Scientist: The target is a bacterial protein with a cis-CaaD-like tautomerase domain. Its sequence, possibly just that domain, is: MPLWKVYHPTNAFSAEDKQELAEKITNAYAGIPIPKFYAVVIFEELVKGNCFVGGVRNDKFIRFRVDHIARTLPGPILREWWMRTLEEVIAPFIKERGFDWEISIDETPCDLWTLQGEIPPPFESMAEKRWVEENKASPYTYQEKLPAGHFLLTPGVTG

The starting design, an 82-residue minibinder, is: MEYKEKIEEIIEEVKEMKKNGDRSEESFERVESKIKELLKEYKDDAEKIIAELMDGIRKITGMDSFFYKRLVRYLLSLAYYL

Predicted starting complex, target first:
Amino acid sequence: MPLWKVYHPTNAFSAEDKQELAEKITNAYAGIPIPKFYAVVIFEELVKGNCFVGGVRNDKFIRFRVDHIARTLPGPILREWWMRTLEEVIAPFIKERGFDWEISIDETPCDLWTLQGEIPPPFESMAEKRWVEENKASPYTYQEKLPAGHFLLTPGVTG
Amino acid sequence: MEYKEKIEEIIEEVKEMKKNGDRSEESFERVESKIKELLKEYKDDAEKIIAELMDGIRKITGMDSFFYKRLVRYLLSLAYYL
């Protein structure tokens, strides 16, 4: 679901910083019932002289490019709220260390997406709930595409 | 304006729940019921109310709090059906 690409200068982050930031980014999505393994964070190191802002070399600039695959935020107010939330998550590594930075999110379609060779299950489906609990992709049946809150409580009945 | 007082009442209830360590299902259901009634009454402001609730809860509980994560999950679930 979220792919984070973190473009940063050489020596901006220690190995420990990268581990901690990746964990905090993943935990920021804990309010959304998706498997943790949906969150992917990649660090891209830039050699000095390879980043320009406003046409000027800036070796203290961090650029976050984020893709939200298969999910969109429903409106401009909640989109702004999410950006403010993410700013709080990254601040200890960016603002508080004197870096300049920019973060943007692209929203992409759900129908060109696979994980471990599987088509990811529908949002809030029985299969998605199982992937959340197992924290891995695995095959699922057509019935498991039904909503997790589907209350066919009679044994042997599925939607 | 009128819903802001109700937002503050809900946030204060969550603050008391956190202070008392009250993680009971009854208390969450009471808070969630108040949220549902608020959104039903002020349907045209639903997105704004949801955002203000999440901001207010974060300020009193912190982002790592069980109360924050539990209620933000609920509020976002409502937002996806607006």

What is the site like?

Colleague: It spans helices and loops around target K24 to P33 and T72 to V89, mixing hydrophobic and charged side chains. All structures and binding outcomes here come from computation, not experiment.

Scientist: What does D55->P + M63->Y do? Binder D55, in helix 3, hydrogen-bonds to target W81 and pairs with R84, while loop residue M63 rests on target V89.

Colleague: Predicted binding is far weaker, with no reliable pose. Proline removes the charge and probably disrupts the helix, though the tyrosine may contribute.

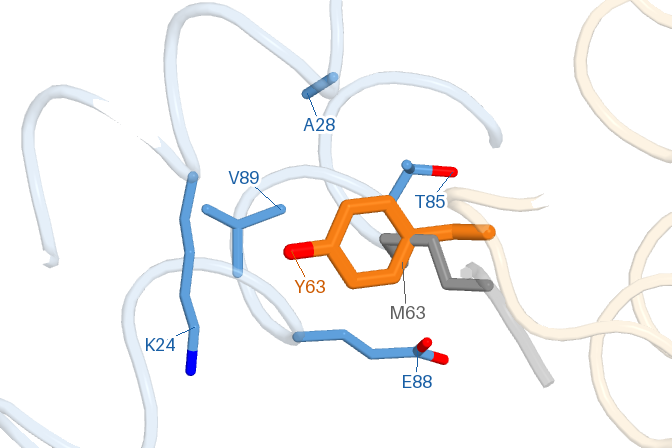
M63->Y near target A28, T85, E88 and V89, with the old side chain gray, the new one orange and target residues blue. Dashes in these pictures mark polar contacts in a single prediction; the text counts only contacts that most of the models share.

Scientist: And M63->S + R73->E? Besides M63 on V89, this changes helix 4's R73, which grazes target G31.

Colleague: Computed binding goes down, and the pose is uncertain. Losing methionine's hydrophobic reach or reversing the charge could be responsible.

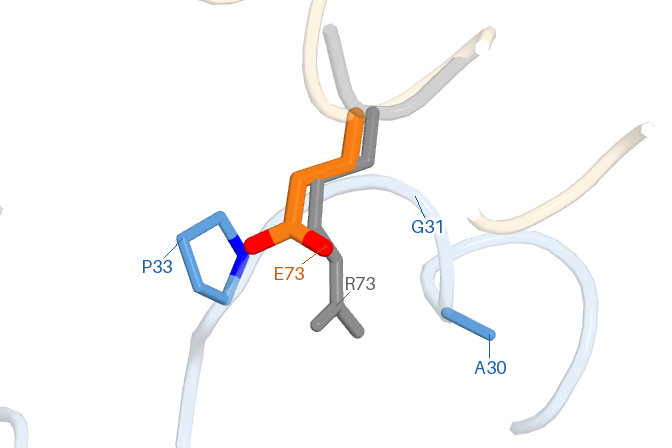
R73->E beside target A30, G31 and P33.

Scientist: What about A51->V + D64->Y? Helix 3's A51 touches target W81, and loop residue D64 has no stable partner.

Colleague: Predicted affinity rises, making this the working design. V51 reaches target I77, L78 and W81, and Y64 lies against K24 and N27, although binder I50 loses target L78 and binder R58 nears the like-charged R84. Both larger side chains plausibly bury more surface, so neither gets sole credit.

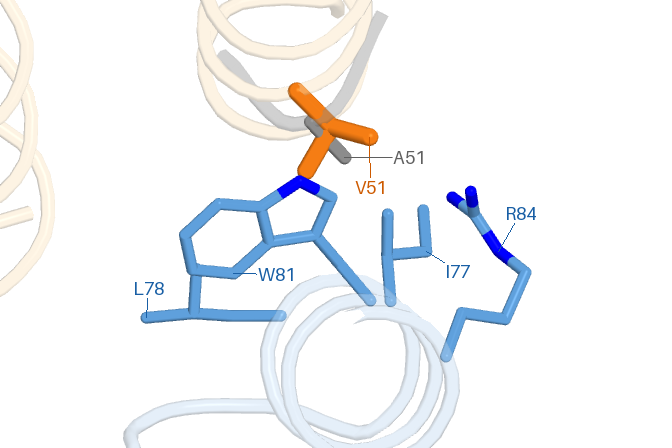
A51->V among target I77, L78, W81 and R84.

Scientist: Binder V72, in helix 4, only brushes target G31 and W81. How does V72->Y fare?

Colleague: It brings a predicted loss. Tyrosine contacts target A28 and W81 and hydrogen-bonds to A28's backbone, but the pose shifts. Despite new contacts elsewhere, binder R58 and M63 lose their packing on T85, suggesting the ring is too bulky.

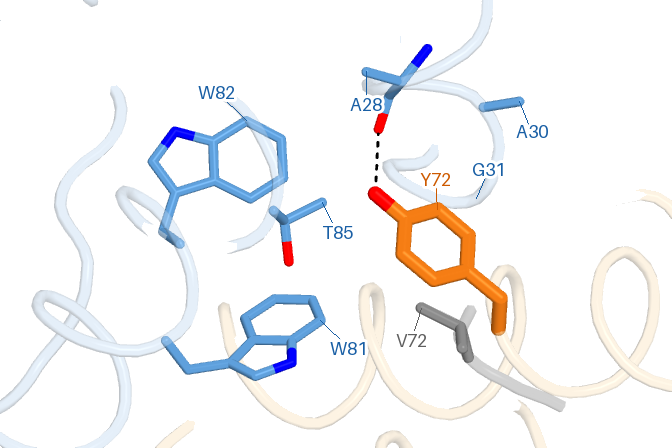
V72->Y near target A28, G31, W81 and T85.

Scientist: And Y74->E, where helix 4 has no lasting target contact?

Colleague: Computed binding is about unchanged, and the working design stands. Glutamate finds no partner either, which probably explains it.

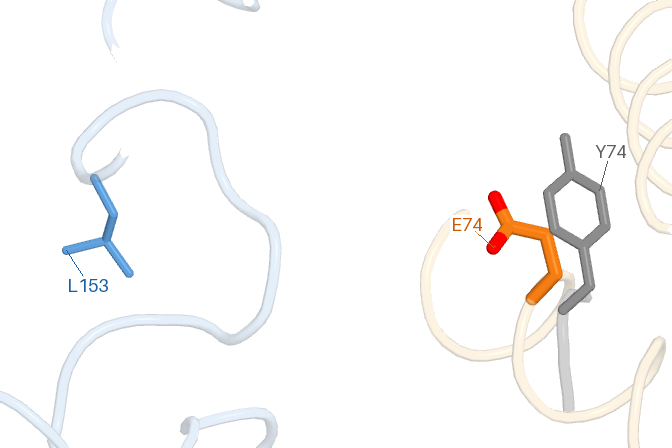
Y74->E with target L153.

Scientist: Take Y68->W + Y81->F, both in helix 4. Y68 skims target W81, and Y81 hydrogen-bonds to target E124.

Colleague: Predicted affinity falls sharply. W68 settles against W81, but F81 lacks the hydroxyl for that bond, and packing is lost between binder R58 and T85 and between M63 and E88. Added bulk, the missing bond or both could be the cause.

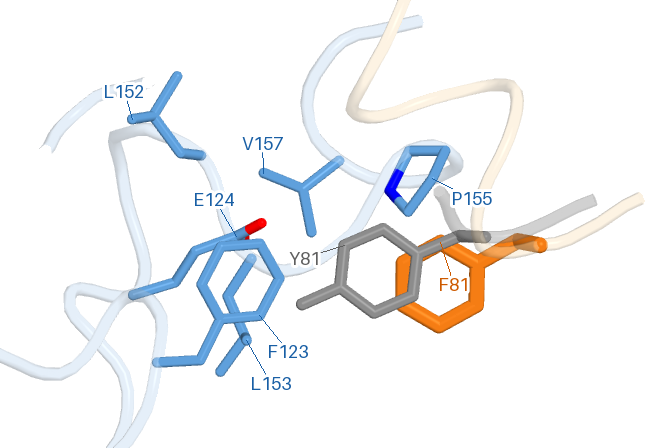
Y81->F near target F123, E124 and L153.

Scientist: What of K36->L + V72->F? K36, in helix 2, has no target partner, and V72 lightly meets G31 and W81.

Colleague: Predicted binding is weaker. L36 stays uninvolved, while F72 presses on G31 and W81 and binder M63 loses T85. That echoes the tyrosine, again suggesting crowding.

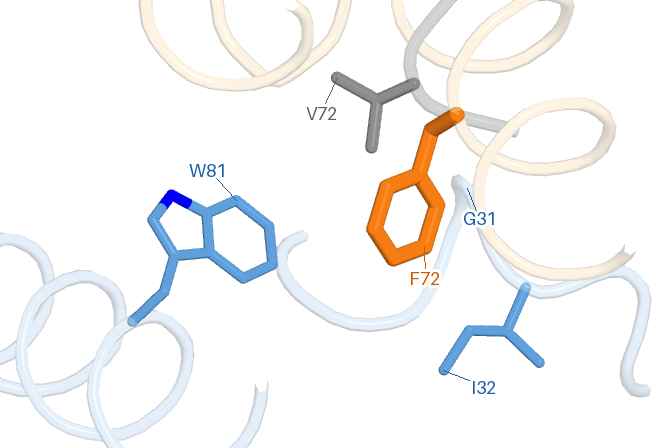
V72->F beside target G31, I32 and W81.

Scientist: The binder's own L78, in helix 4, holds no steady contact. What does L78->A do?

Colleague: Predicted affinity holds about level, so the mutation isn't kept. Alanine makes no contact either, though binder L76 picks up target I32. The leucine seems dispensable.

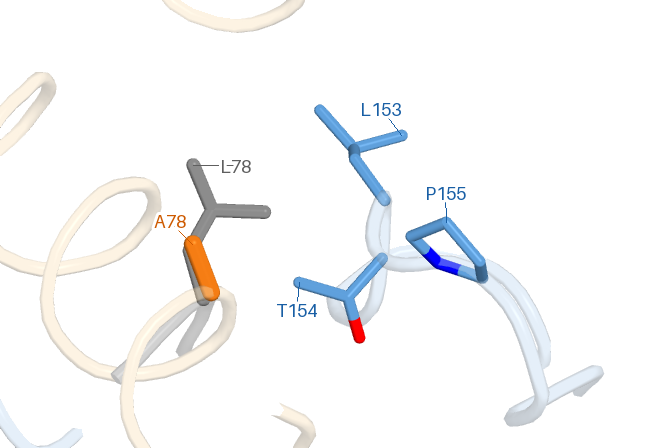
Binder L78->A near target L153, T154 and P155.

Scientist: And R58->E? This helix 3 arginine sits near target R84, packs against and hydrogen-bonds to T85, and forms a salt bridge with E88.

Colleague: The predicted loss is large, and no dependable pose emerges. Glutamate would probably repel E88, outweighing any attraction to R84.

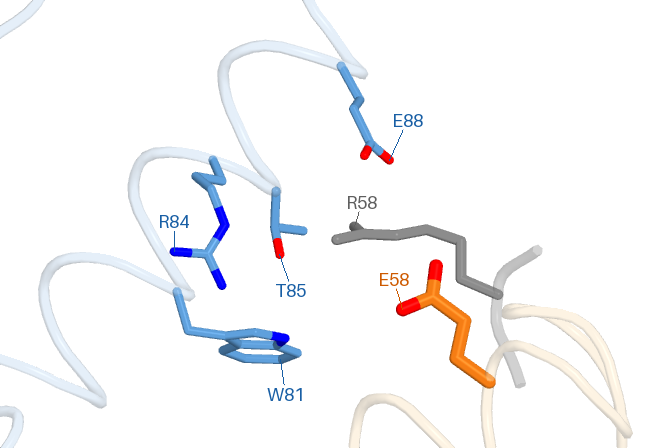
R58->E with target W81, R84, T85 and E88.

Scientist: How about M54->K + Y81->N? Helix 3's M54 leans on target W81, and binder Y81 bonds to E124.

Colleague: Computed binding goes down steeply, leaving the pose unresolved. Lysine may put a charge where hydrophobic packing is needed, and asparagine gives up the aromatic ring. Their effects can't be separated.

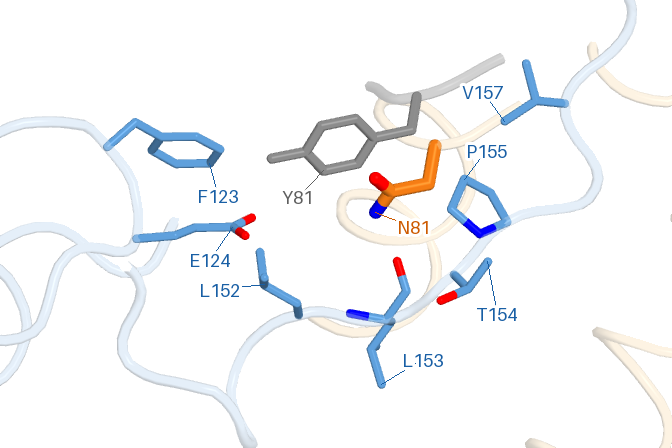
Y81->N, laid onto the earlier design's pose, near target F123, E124 and L153.

Scientist: Consider V72->M + L76->Q in helix 4. V72 brushes target G31 and W81, and L76 sits against G31.

Colleague: Predicted affinity falls. M72 packs against G31, but Q76 only skims G31, I32 and W81. A polar amide may suit this nonpolar patch poorly, or position 72 may again be too large.

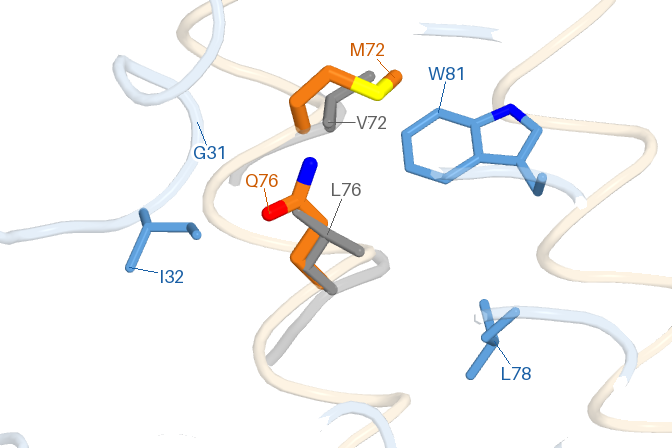
L76->Q and V72->M near target G31, I32, L78 and W81.

Scientist: What happens with Y64->R + K69->S? Y64 covers target K24 and N27, and helix 4's K69 touches A30.

Colleague: Predicted binding is weaker. R64 gives up the ring's packing and brings positive charge near K24, while S69 hardly reaches A30 and G31. Repulsion and thinner packing are both plausible.

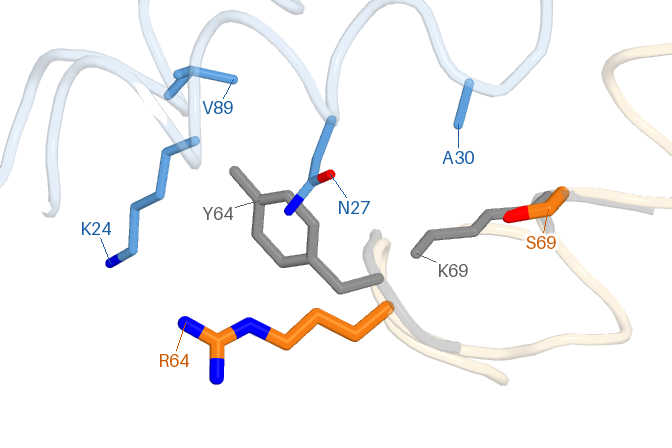
Y64->R and K69->S near target K24, N27 and A30.

Scientist: And L76->S + L78->S? Binder L76 contacts target G31, while binder L78 has no partner.

Colleague: Computed binding goes down. S76 hydrogen-bonds to G31's backbone, S78 finds nothing, and binder M63 loses T85. Since alanine was tolerated at 78, losing the hydrophobic L76 seems likelier to matter, though two serines could also loosen the helix.

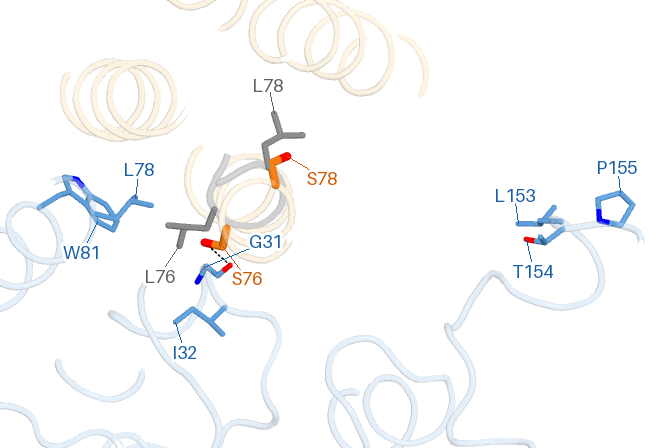
Binder L76->S and L78->S with target G31, I32, W81 and L153.

Scientist: K69 rests on target A30, early in helix 4. What does K69->P give?

Colleague: A predicted gain, and a new working design. P69 keeps the A30 contact, binder M63 adds A28, and Y64 hydrogen-bonds to K24's backbone. Proline often suits a helix's first turn, and may steady the preceding loop.

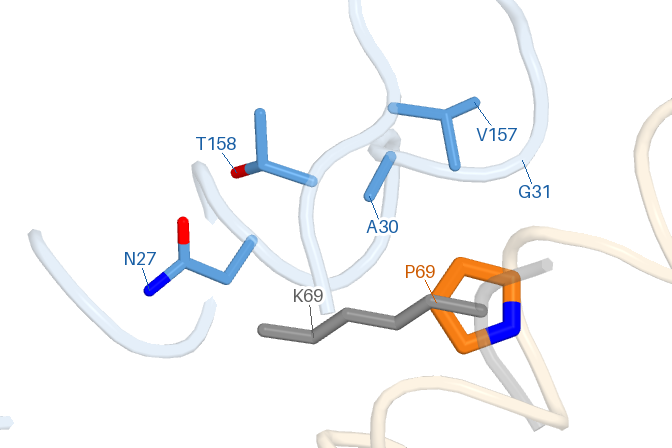
K69->P beside target N27, A30 and G31.

Scientist: What about E47->N + Y81->N? Helix 3's E47 touches target I77, and binder Y81 now has no steady contact.

Colleague: Predicted binding is much weaker, without a trustworthy pose. The contacts don't readily explain so large a drop, though Y81->N appeared in an earlier large predicted loss.

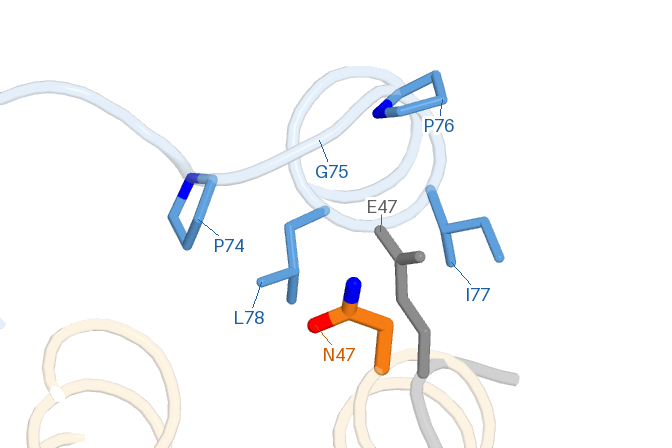
E47->N near target P74, G75, I77 and L78.

Scientist: And R58->K, at the arginine that engages target T85 and E88 beside R84?

Colleague: Predicted affinity falls. Lysine keeps the hydrogen bond and salt bridge, and avoids the close approach to R84, but no longer packs against T85. Arginine's broad, flat tip apparently offers more than charge.

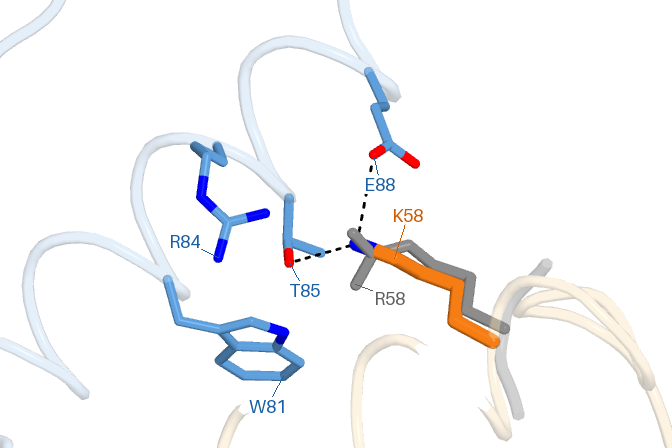
R58->K with target W81, R84, T85 and E88.

Scientist: How does R58->Q + Y80->E fare? R58 holds target T85 and E88, while helix 4's Y80 lies on P74 and hydrogen-bonds to T72's backbone.

Colleague: Computed binding goes far down, and no convincing pose remains. Glutamine can't form the salt bridge, and glutamate has no ring to lay on proline. Either could matter.

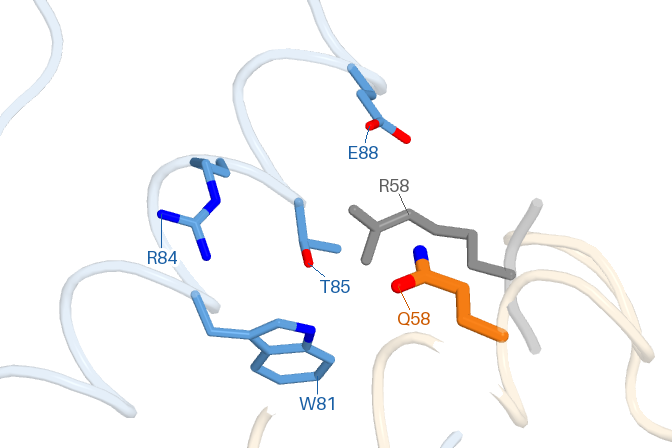
R58->Q with target W81, R84, T85 and E88.

Scientist: And E47->N + L82->Q? E47 touches target I77, and L82, at the binder's tail, has no stable contact.

Colleague: Predicted binding is stronger, so this becomes the working design. N47 still touches I77 and Q82 has no partner, so the contacts don't explain it. E47->N can evidently be tolerated, which points toward Y81->N in their earlier pairing.

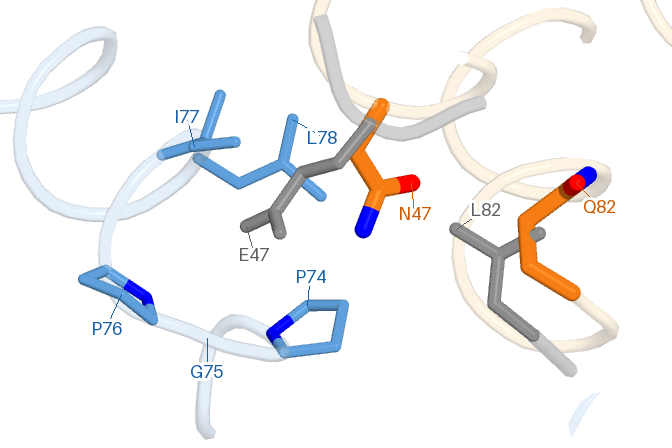
E47->N and L82->Q, with target P74, G75, I77 and L78.

Scientist: Which design is best overall?

Colleague: That one, carrying E47->N + A51->V + D64->Y + K69->P + L82->Q. Its predicted binding is far stronger than the start's, with a confidently modelled interface: MEYKEKIEEIIEEVKEMKKNGDRSEESFERVESKIKELLKEYKDDANKIIVELMDGIRKITGMYSFFYPRLVRYLLSLAYYQ

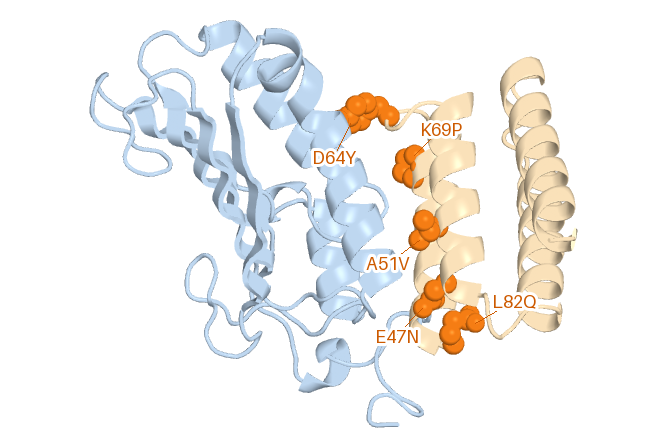
The final complex, with the target pale blue, the binder pale orange and side chains differing from the start as orange spheres.

Scientist: So what does this target want from a binder?

Colleague: The predictions favor hydrophobic cover for target I77, L78 and W81, supplied by binder V51, with M54 and L76 also on W81. Beside it, binder D55 pairs with R84, and R58 engages T85 and E88, where arginine outperforms lysine and glutamate. In the loop, M63 spans target A28, T85, E88 and V89, and aromatic Y64 covers K24 and N27, perhaps steadied by P69 on A30. Binder Y80 lays its ring on P74.

They disfavor bulk at binder 72 and negative charge facing E88. On evidence from paired mutations only, they also argue against polar replacements at 54, 63 and 76, proline at 55, positive charge near K24, and replacing Y80 or Y81.